Designing an antibody Fv against a Paenibacillus LSM domain protein

The target is an LSM domain-containing protein from Paenibacillus.

Target sequence, possibly a single domain: MNFRDMIRGFLGSEVEVLTGNDYLDGTLISIDETTLVLQIPPIIYGPPGDVAVIPLSSVELVRVLAA

Starting Fv, with heavy (H:) and light (L:) chains each numbered sequentially: VH: QVQLVQSGAEVKKPGASVKVSCKASGYTFDPGLIHWVRQAPGQGLEWMGWIHPVFRRANYAQKVQGRVTMTADTSTSTAYMDLRSLRSDDTAVYYCARRPLGGVVDVWGQGTTVTVSS VL: DIVMTQTPLSLSVTPGQPASISCKSSQSLLNEYGRTLLYWYLQKPGQPPQLLIYEVSNRYSGVPDRFSGSGSGTDFTLKISRVEAEDVGIYYCMQSIRNRLTFGQGTKVEIK

Structure prediction before any mutation:
């Protein structure tokens, strides 16, 4: 089972993603051949964030948060 | 409420090291990142770096690269900043601040005064 | 790193009068995900910094509506419509592109 197939099992989960230069968190809403897409959640009283489209090649670590 | 409680004030000689602790408590399972920021007397805020407590990965400001190590112990919800080879211009109040899920640096510790004098 | 430049560095304001603080960044603060990562903090005497405004114009919880933020790209402004005694302290703009934080020099606000 490759990394993409493993992560696809967690669609809809809140995740943290570490890239080489950055760190993001959000809801995993899709994954395809080359990208992983997060919905960035709103901060307290703030508007919902945009989606983050992250190249799979840049992903170093993903942590799935428990519901 | 999420709170960050830091260790007490330190007085050090040049060349020594200091290790400041920052204990997180509150509502969330994990803070996303813990940032460290310092403020020399009468000066502005200077970012030192961040640690991700679970990934155990850190990112440091260039000015302190090579002299600082940031660590965390998830079992005690405590982050640490260890600054080595202290100089007089390291005299500052050292703050931890969390960047939780959602991406805003919102909660700061009370600060730890570190004084470096000969 | 992204340099943040505040003007003025000091303000002396008659109570009830407005105040305005400018912050300029050396690079655009619009990230690749469509968010503009500019924040304002107030550090009251003897206290740690406290968040006022996140992402240019959004007031943090409990922040009075006399505080407002605006701007885009590299040019940002914090306004206080009516300065009160509790507003004294040092105001900092901050950017968080790639989670590498840099702060403006600070603007000290005093009541005259």
């Amino acid at each position: 089972m490759n990394f993409r197939d493993m992560i696809r099992g967690f669609l809809g989960s809140e995740v943290e993603v570490l890239t080489g230069n950055d760190y993001l968190d959000g809801t995993l809403i899709s994954i395809d051949e080359t990208t992983l897409v997060l919905q960035i959640p709103p901060i307290i009283y703030g508007p919902p964030g945009d989606v983050a489209v992250i190249p799979l090649s840049s992903v170093e670590l993903v942590r799935v948060l428990a519901a | 409420q999420v709170q960050l409680v830091q260790s007490g004030a330190e007085v050090k000689k040049p060349g020594a090291s200091v290790k400041v602790s920052c204990k997180a408590s509150g509502y969330t399972f994990d803070p996303g990142l813990i940032h460290w920021v310092r403020q020399a007397p009468g000066q502005g805020l200077e970012w030192m770096g961040w640690i991700h407590p679970v990934f155990r990965r850190a990112n440091y400001a260039q000015k302190v690269q090579g002299r600082v190590t940031m660590t965390a112990d998830t079992s005690t919800s405590t982050a640490y900043m260890d600054l080595r080879s202290l100089r007089s211009d390291d005299t500052a109040v050292y703050y931890c601040a969390r960047r939780p899920l959602g991406g805003v640096v919102d909660v700061w510790g009370q600060g730890t005064t570190v004084t470096v004098s000969s | 790193d992204i340099v943040m430049t505040q003007t003025p560095l000091s303000l002396s304001v008659t109570p009830g009068q407005p105040a305005s603080i400018s912050c300029k960044s050396s690079q655009s603060l619009l990230n690749e995900y469509g968010r503009t990562l500019l924040y304002w903090y107030l550090q009251k005497p003897g206290q740690p910094p406290q968040l006022l405004i996140y992402e240019v114009s959004n007031r943090y919880s409990g922040v009075p509506d006399r505080f407002s933020g605006s701007g885009s790209g590299t040019d940002f402004t914090l306004k206080i419509s009516r300065v009160e005694a509790e507003d004294v302290g040092i105001y900092y703009c901050m950017q968080s592109i790639r989670n590498r934080l840099t702060f403006g020099q600070g603007t000290k606000v005093e009541i005259k």

All structures and outcomes here are computed predictions, and none has been tested by experiment.

Round 1 substitutes R to H at position L:98, in CDR-L3, where the arginine rests against target D22 (target residues carry no prefix). The predicted effect on affinity is beneficial. Histidine stays against D22 and adds a hydrogen bond to it, so the compact ring probably places a polar group better than the long arginine does. This variant becomes the working design.

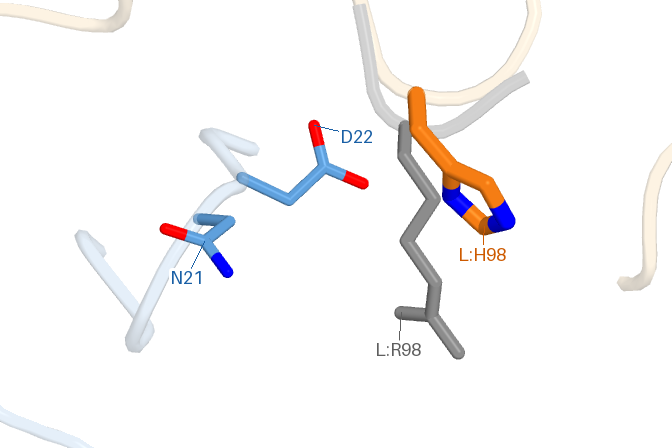
R to H at position L:98, with the old side chain in gray, the new one in orange, and target N21 and D22 in blue. Each close-up shows one of several predicted models, with close polar atoms joined by dashes; the description keeps to bonds found in a majority of the models.

Round 2 tries R to G at position L:35, in CDR-L1. This arginine hydrogen bonds to the backbone of target P41 and leans on I43. The modelled interaction is essentially undisturbed. Glycine makes no lasting contact, which suggests that the arginine's hold on this target loop adds little. The substitution is not kept.

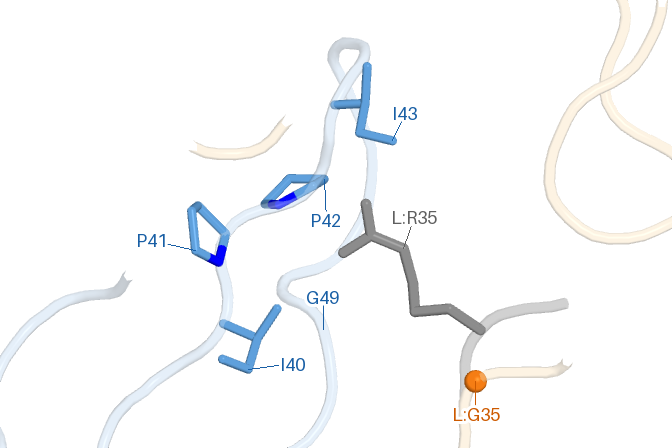
R to G at position L:35, beside target I40 through I43 and G49.

Round 3 changes V to I at position H:105, a CDR-H3 site with no stable target contact. From what the model says, this likely has no effect on binding. Isoleucine does not engage the target either. Elsewhere, H:P31 meets L65, H:D30 nears the like-charged E16, and L:Y33 lets go of I40 and the D50 backbone. Valine stays.

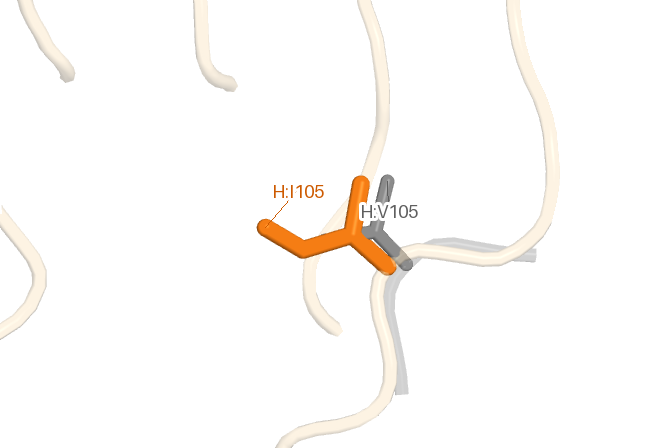
V to I at position H:105, with no target residue near enough to draw.

Round 4 evaluates R to K at position L:35, replacing the arginine that touches P41 and I43. The result is predicted to bind about as tightly as the working design. Lysine keeps the positive charge but only grazes the loop, again suggesting that a firm contact here is dispensable. The working design retains arginine.

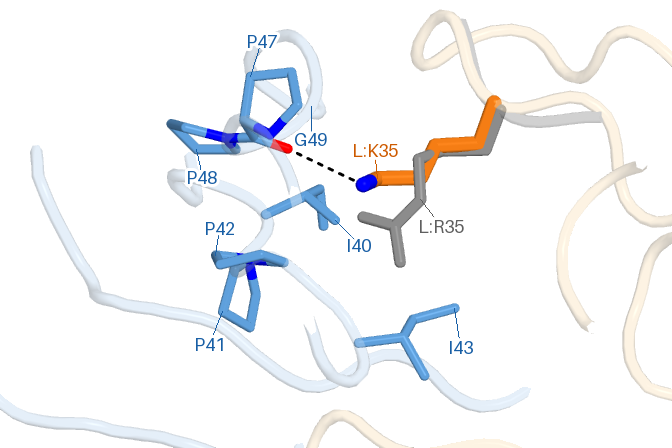
R to K at position L:35, with target I40 through I43 and P47 through G49.

Round 5 substitutes F to Y at position H:55, in CDR-H2. The phenylalanine nestles among target E16, L18, L61, V62 and R63. With tyrosine in place, the Fv is expected to bind far more loosely. The ring still touches L18, L61 and R63 but loses E16 and V62, and neighboring H:V54 loses R63. This largely hydrophobic site probably cannot accommodate a hydroxyl without displacing the ring, and phenylalanine stays.

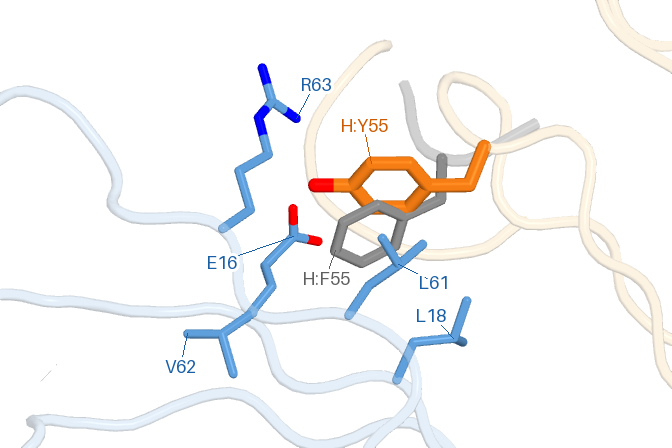
F to Y at position H:55, among target E16, L18, L61, V62 and R63.

Round 6 pairs H to V at position H:52 with R to V at position L:35. The CDR-H2 histidine hydrogen bonds to E16 and lies against Y23, while the arginine contacts P41 and I43. The computed effect on affinity is strongly detrimental, and neither substitution is kept. No reliable bound arrangement emerges, so new contacts cannot be read. The earlier tolerance at L:35 casts suspicion on losing the histidine, but neither valine is tested alone.

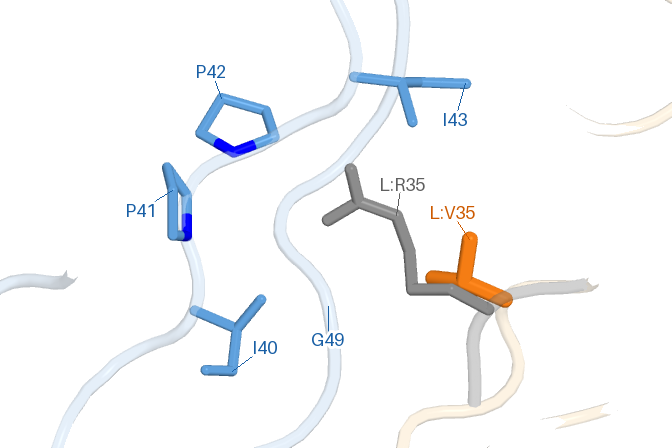
R to V at position L:35, overlaid on the earlier design's pose near target I40 through I43.

Round 7 tries N to L at position H:59, a CDR-H2 residue that just brushes target N21. The substitution leaves the predicted interaction much as it was. Leucine only skims G20 and N21, probably burying too little surface for its hydrophobicity to matter. Asparagine remains.

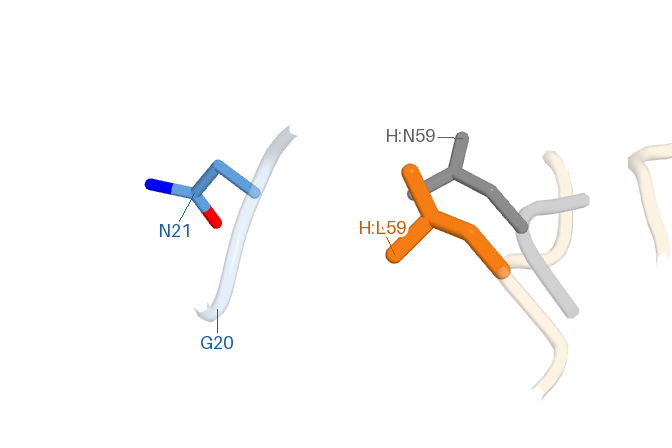
N to L at position H:59, next to target G20 and N21.

Round 8 combines F to N at position H:55 with Y to R at position L:33. The phenylalanine occupies the patch around L18 and L61, and the CDR-L1 tyrosine touches L24, I40 and A52, with a hydrogen bond between its backbone and that of D50. According to the model, the pair likely diminishes binding greatly. The Fv cannot be placed on the target with confidence. Both substitutions put polar groups where rings met hydrophobic surface, a plausible cost, though their shares cannot be separated. Both are dropped.

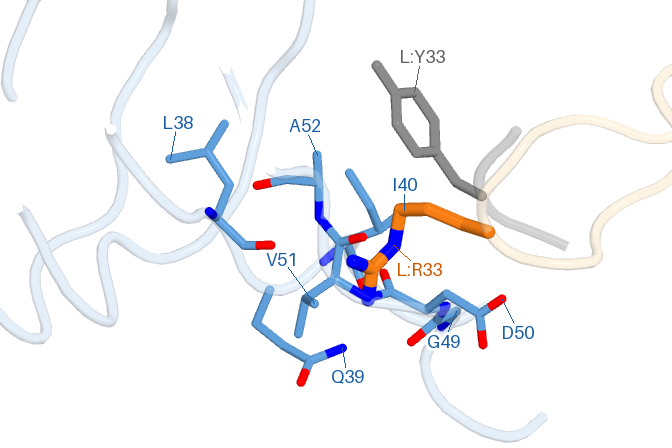
Y to R at position L:33, overlaid on the earlier design's pose near target L38 through I40 and G49 through A52.

Round 9 evaluates R to L at position H:57, in CDR-H2, where arginine lies against L18 and forms a salt bridge with E60. The result is a far looser predicted binder than the working design. Leucine preserves the L18 contact but cannot pair with E60, and L:E55 also parts from I43. Losing the charge is the likeliest explanation, and arginine stays.

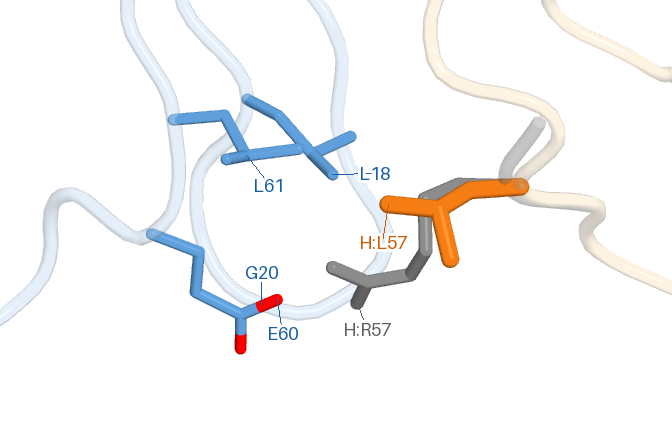
R to L at position H:57, with target L18, G20, E60 and L61.

Round 10 substitutes L to K at position H:101, in CDR-H3, where leucine touches E14, D25 and L65. With lysine there, the Fv is expected to bind as before. Lysine contacts D25 and L65, loses E14 and forms no salt bridge despite its acidic neighbors. It is not carried forward.

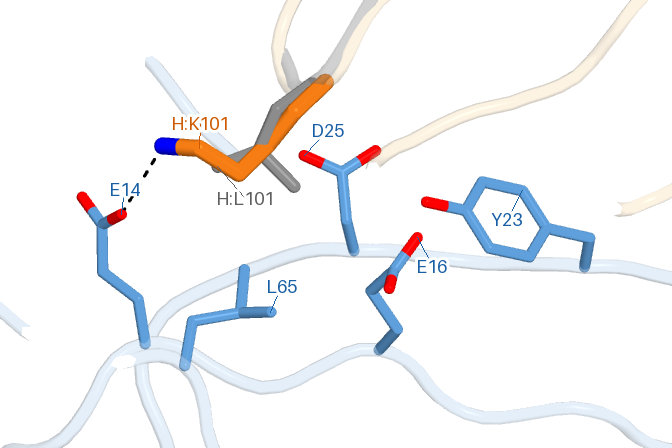
L to K at position H:101, with target E14, E16, Y23, D25 and L65.

Round 11 tries L to R at position H:101, replacing the same leucine against E14, D25 and L65. No appreciable effect on affinity is expected. Arginine also touches just D25 and L65, while H:P31 picks up E16 and L65. A positive charge near acidic residues apparently earns little unless it pairs with them. The working design is unchanged.

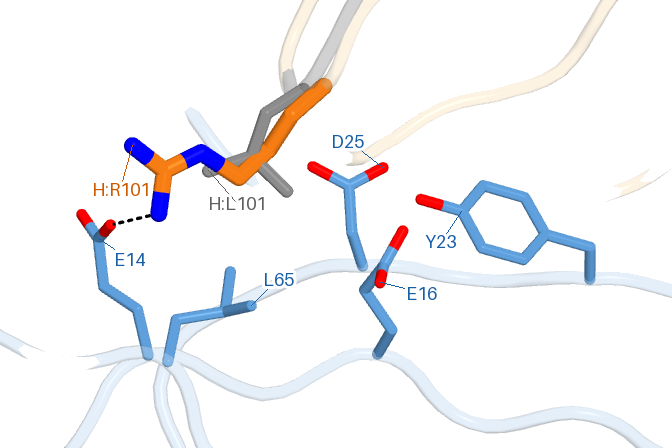
L to R at position H:101, with target E14, E16, Y23, D25 and L65.

Round 12 changes N to F at position L:99, in CDR-L3. The asparagine hydrogen bonds to D22 and to the backbone of Y23. Due to this substitution, the modelled interaction is severely undermined. Phenylalanine rests on Y23 but cannot make those bonds, while H:W50 loses its packing against L18 and H:R99 its packing against Y23. The bulky ring probably both removes a polar anchor and disturbs the surrounding fit, so asparagine is retained.

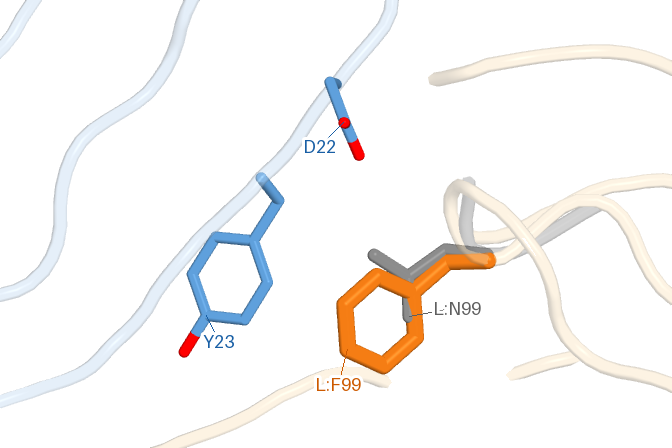
N to F at position L:99, beside target D22 and Y23.

Round 13 substitutes R to T at position H:99, in CDR-H3, where arginine lies along Y23 and forms a salt bridge with D25. The model indicates that this likely diminishes binding. Threonine holds no steady contact, presumably being too short to reach and lacking the charge to attract D25. L:Y33 also loses I40 and D50, although that happens without a net cost in round 3. Arginine stays.

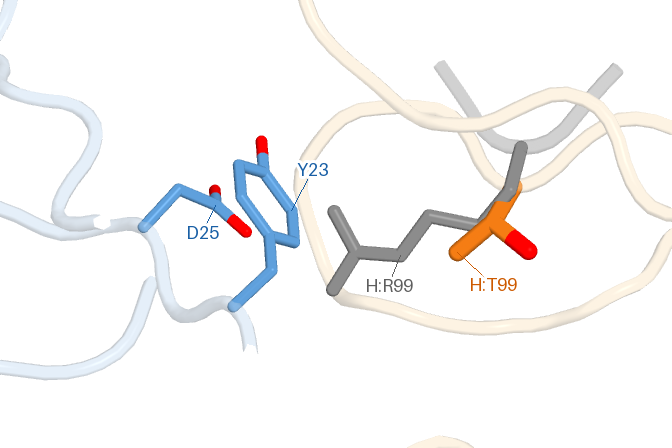
R to T at position H:99, with target Y23 and D25.

Round 14 evaluates L to Y at position H:101, where leucine still contacts E14, D25 and L65. The result is predicted to bind more tightly than the working design. Tyrosine keeps those partners, extends to E16 and G26, and hydrogen bonds to the G26 backbone. A broad ring with a polar tip seems to suit this strand surface better than flexible lysine or arginine. The substitution joins the working design.

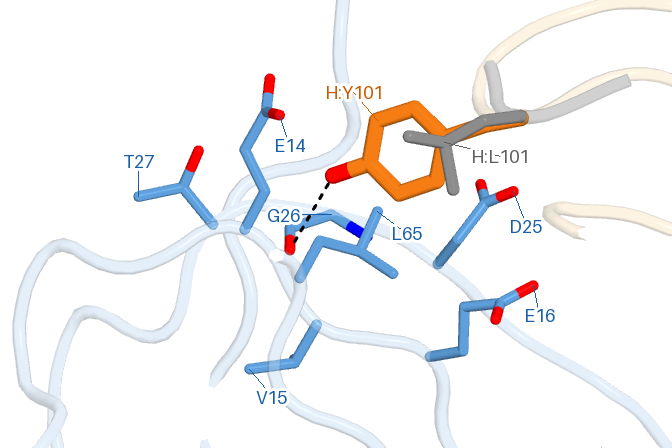
L to Y at position H:101, with target E14 through E16, D25 through T27, and L65.

Round 15 pairs V to Y at position H:54 with Y to L at position L:54. The CDR-H2 valine touches R63, and the light-chain framework tyrosine touches I43. Once both are in place, the Fv is predicted to bind more tightly. H:Y54 remains against R63, while L:L54 meets I44 and L:N58 gains I43, though H:Y101 no longer packs against G26. The ring may offer R63 a broader face, and leucine may fit the isoleucine-rich loop better, but neither can be credited alone. Both are carried forward.

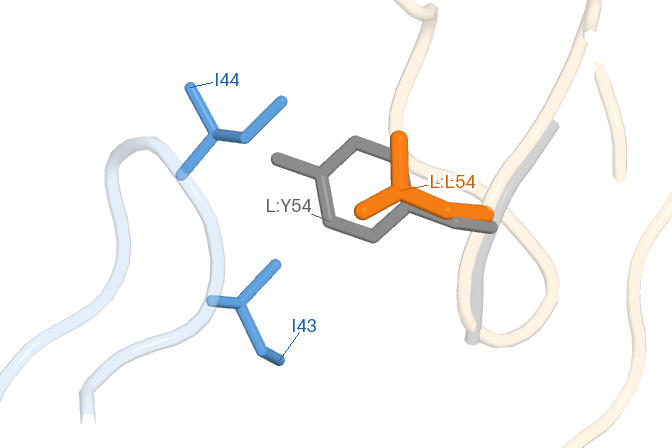
Y to L at position L:54, beside target I43 and I44.

Round 16 tries Y to W at position L:33, whose ring sits against L24, I40 and A52. The expected effect on affinity is negligible. Tryptophan keeps L24 and A52 and trades I40 for V51, apparently an even exchange on this hydrophobic patch. Tyrosine remains.

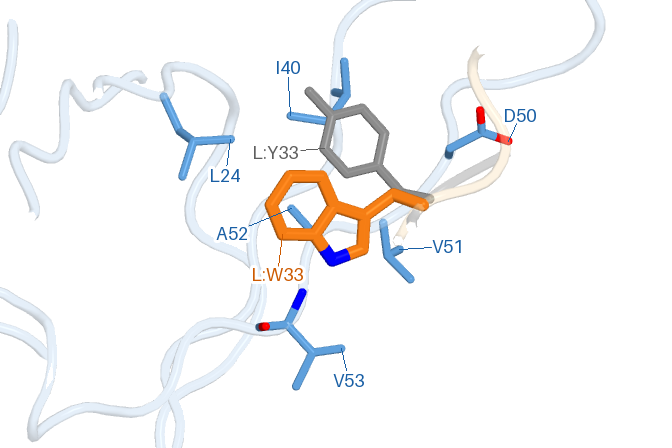
Y to W at position L:33, with target L24, I40 and D50 through V53.

Round 17 changes P to K at position H:100, a CDR-H3 residue that only grazes D25. The substitution undermines the predicted interaction. Lysine also just brushes D25. Around it, H:G32 loses its backbone hydrogen bond to Y23 and H:Y101 trades E16 for G26, while H:P31 gains E16 and H:N59 bonds to the N21 backbone. These mixed shifts do not clearly explain the result, but proline may help hold the loop in shape, and it is retained.

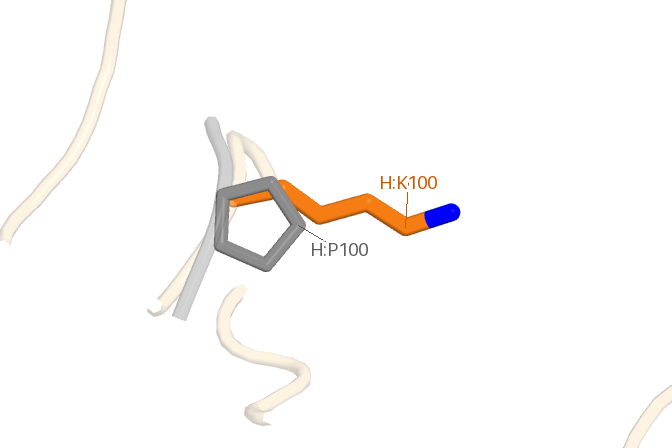
P to K at position H:100, with no target residue near enough to draw.

The best design overall comes from round 15 and is predicted to bind far better than the start. It carries R to H at position L:98, L to Y at position H:101, V to Y at position H:54 and Y to L at position L:54.

Final sequence: VH: QVQLVQSGAEVKKPGASVKVSCKASGYTFDPGLIHWVRQAPGQGLEWMGWIHPYFRRANYAQKVQGRVTMTADTSTSTAYMDLRSLRSDDTAVYYCARRPYGGVVDVWGQGTTVTVSS VL: DIVMTQTPLSLSVTPGQPASISCKSSQSLLNEYGRTLLYWYLQKPGQPPQLLILEVSNRYSGVPDRFSGSGSGTDFTLKISRVEAEDVGIYYCMQSIHNRLTFGQGTKVEIK

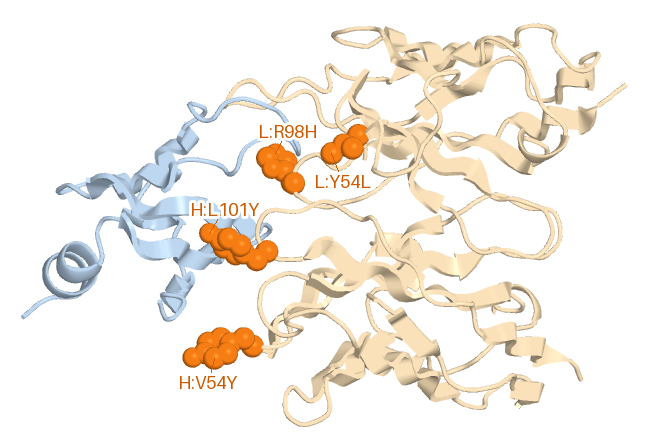
The final complex, with the target in pale blue, the Fv in pale orange and side chains that differ from the start as orange spheres.

The predictions favor a binder that meets target D22 through G26 with well-placed polar groups. That means histidine at L:98 and asparagine at L:99 for D22, arginine at H:99 for Y23 and D25, and tyrosine at H:101 to cover the strands and reach the G26 backbone. H:H52 links E16 and Y23 and looks worth preserving, though it is never changed alone.

On the hydrophobic patch around L18 and L61, they favor phenylalanine at H:55 and arginine at H:57, although the latter's salt bridge to E60 is not evident in the final model. Either tyrosine or tryptophan serves at L:33 against L24 and A52. Tyrosine at H:54, facing R63, and leucine at L:54, facing I44, are favored as a pair.

The predictions argue against adding a hydroxyl at H:55, putting a bulky ring at L:99, exchanging the arginines at H:57 and H:99 for shorter neutral residues, or replacing the H:100 proline with lysine. Positive charge at H:101 brings no expected gain, and neither do the single substitutions tried at L:35, H:59 and H:105.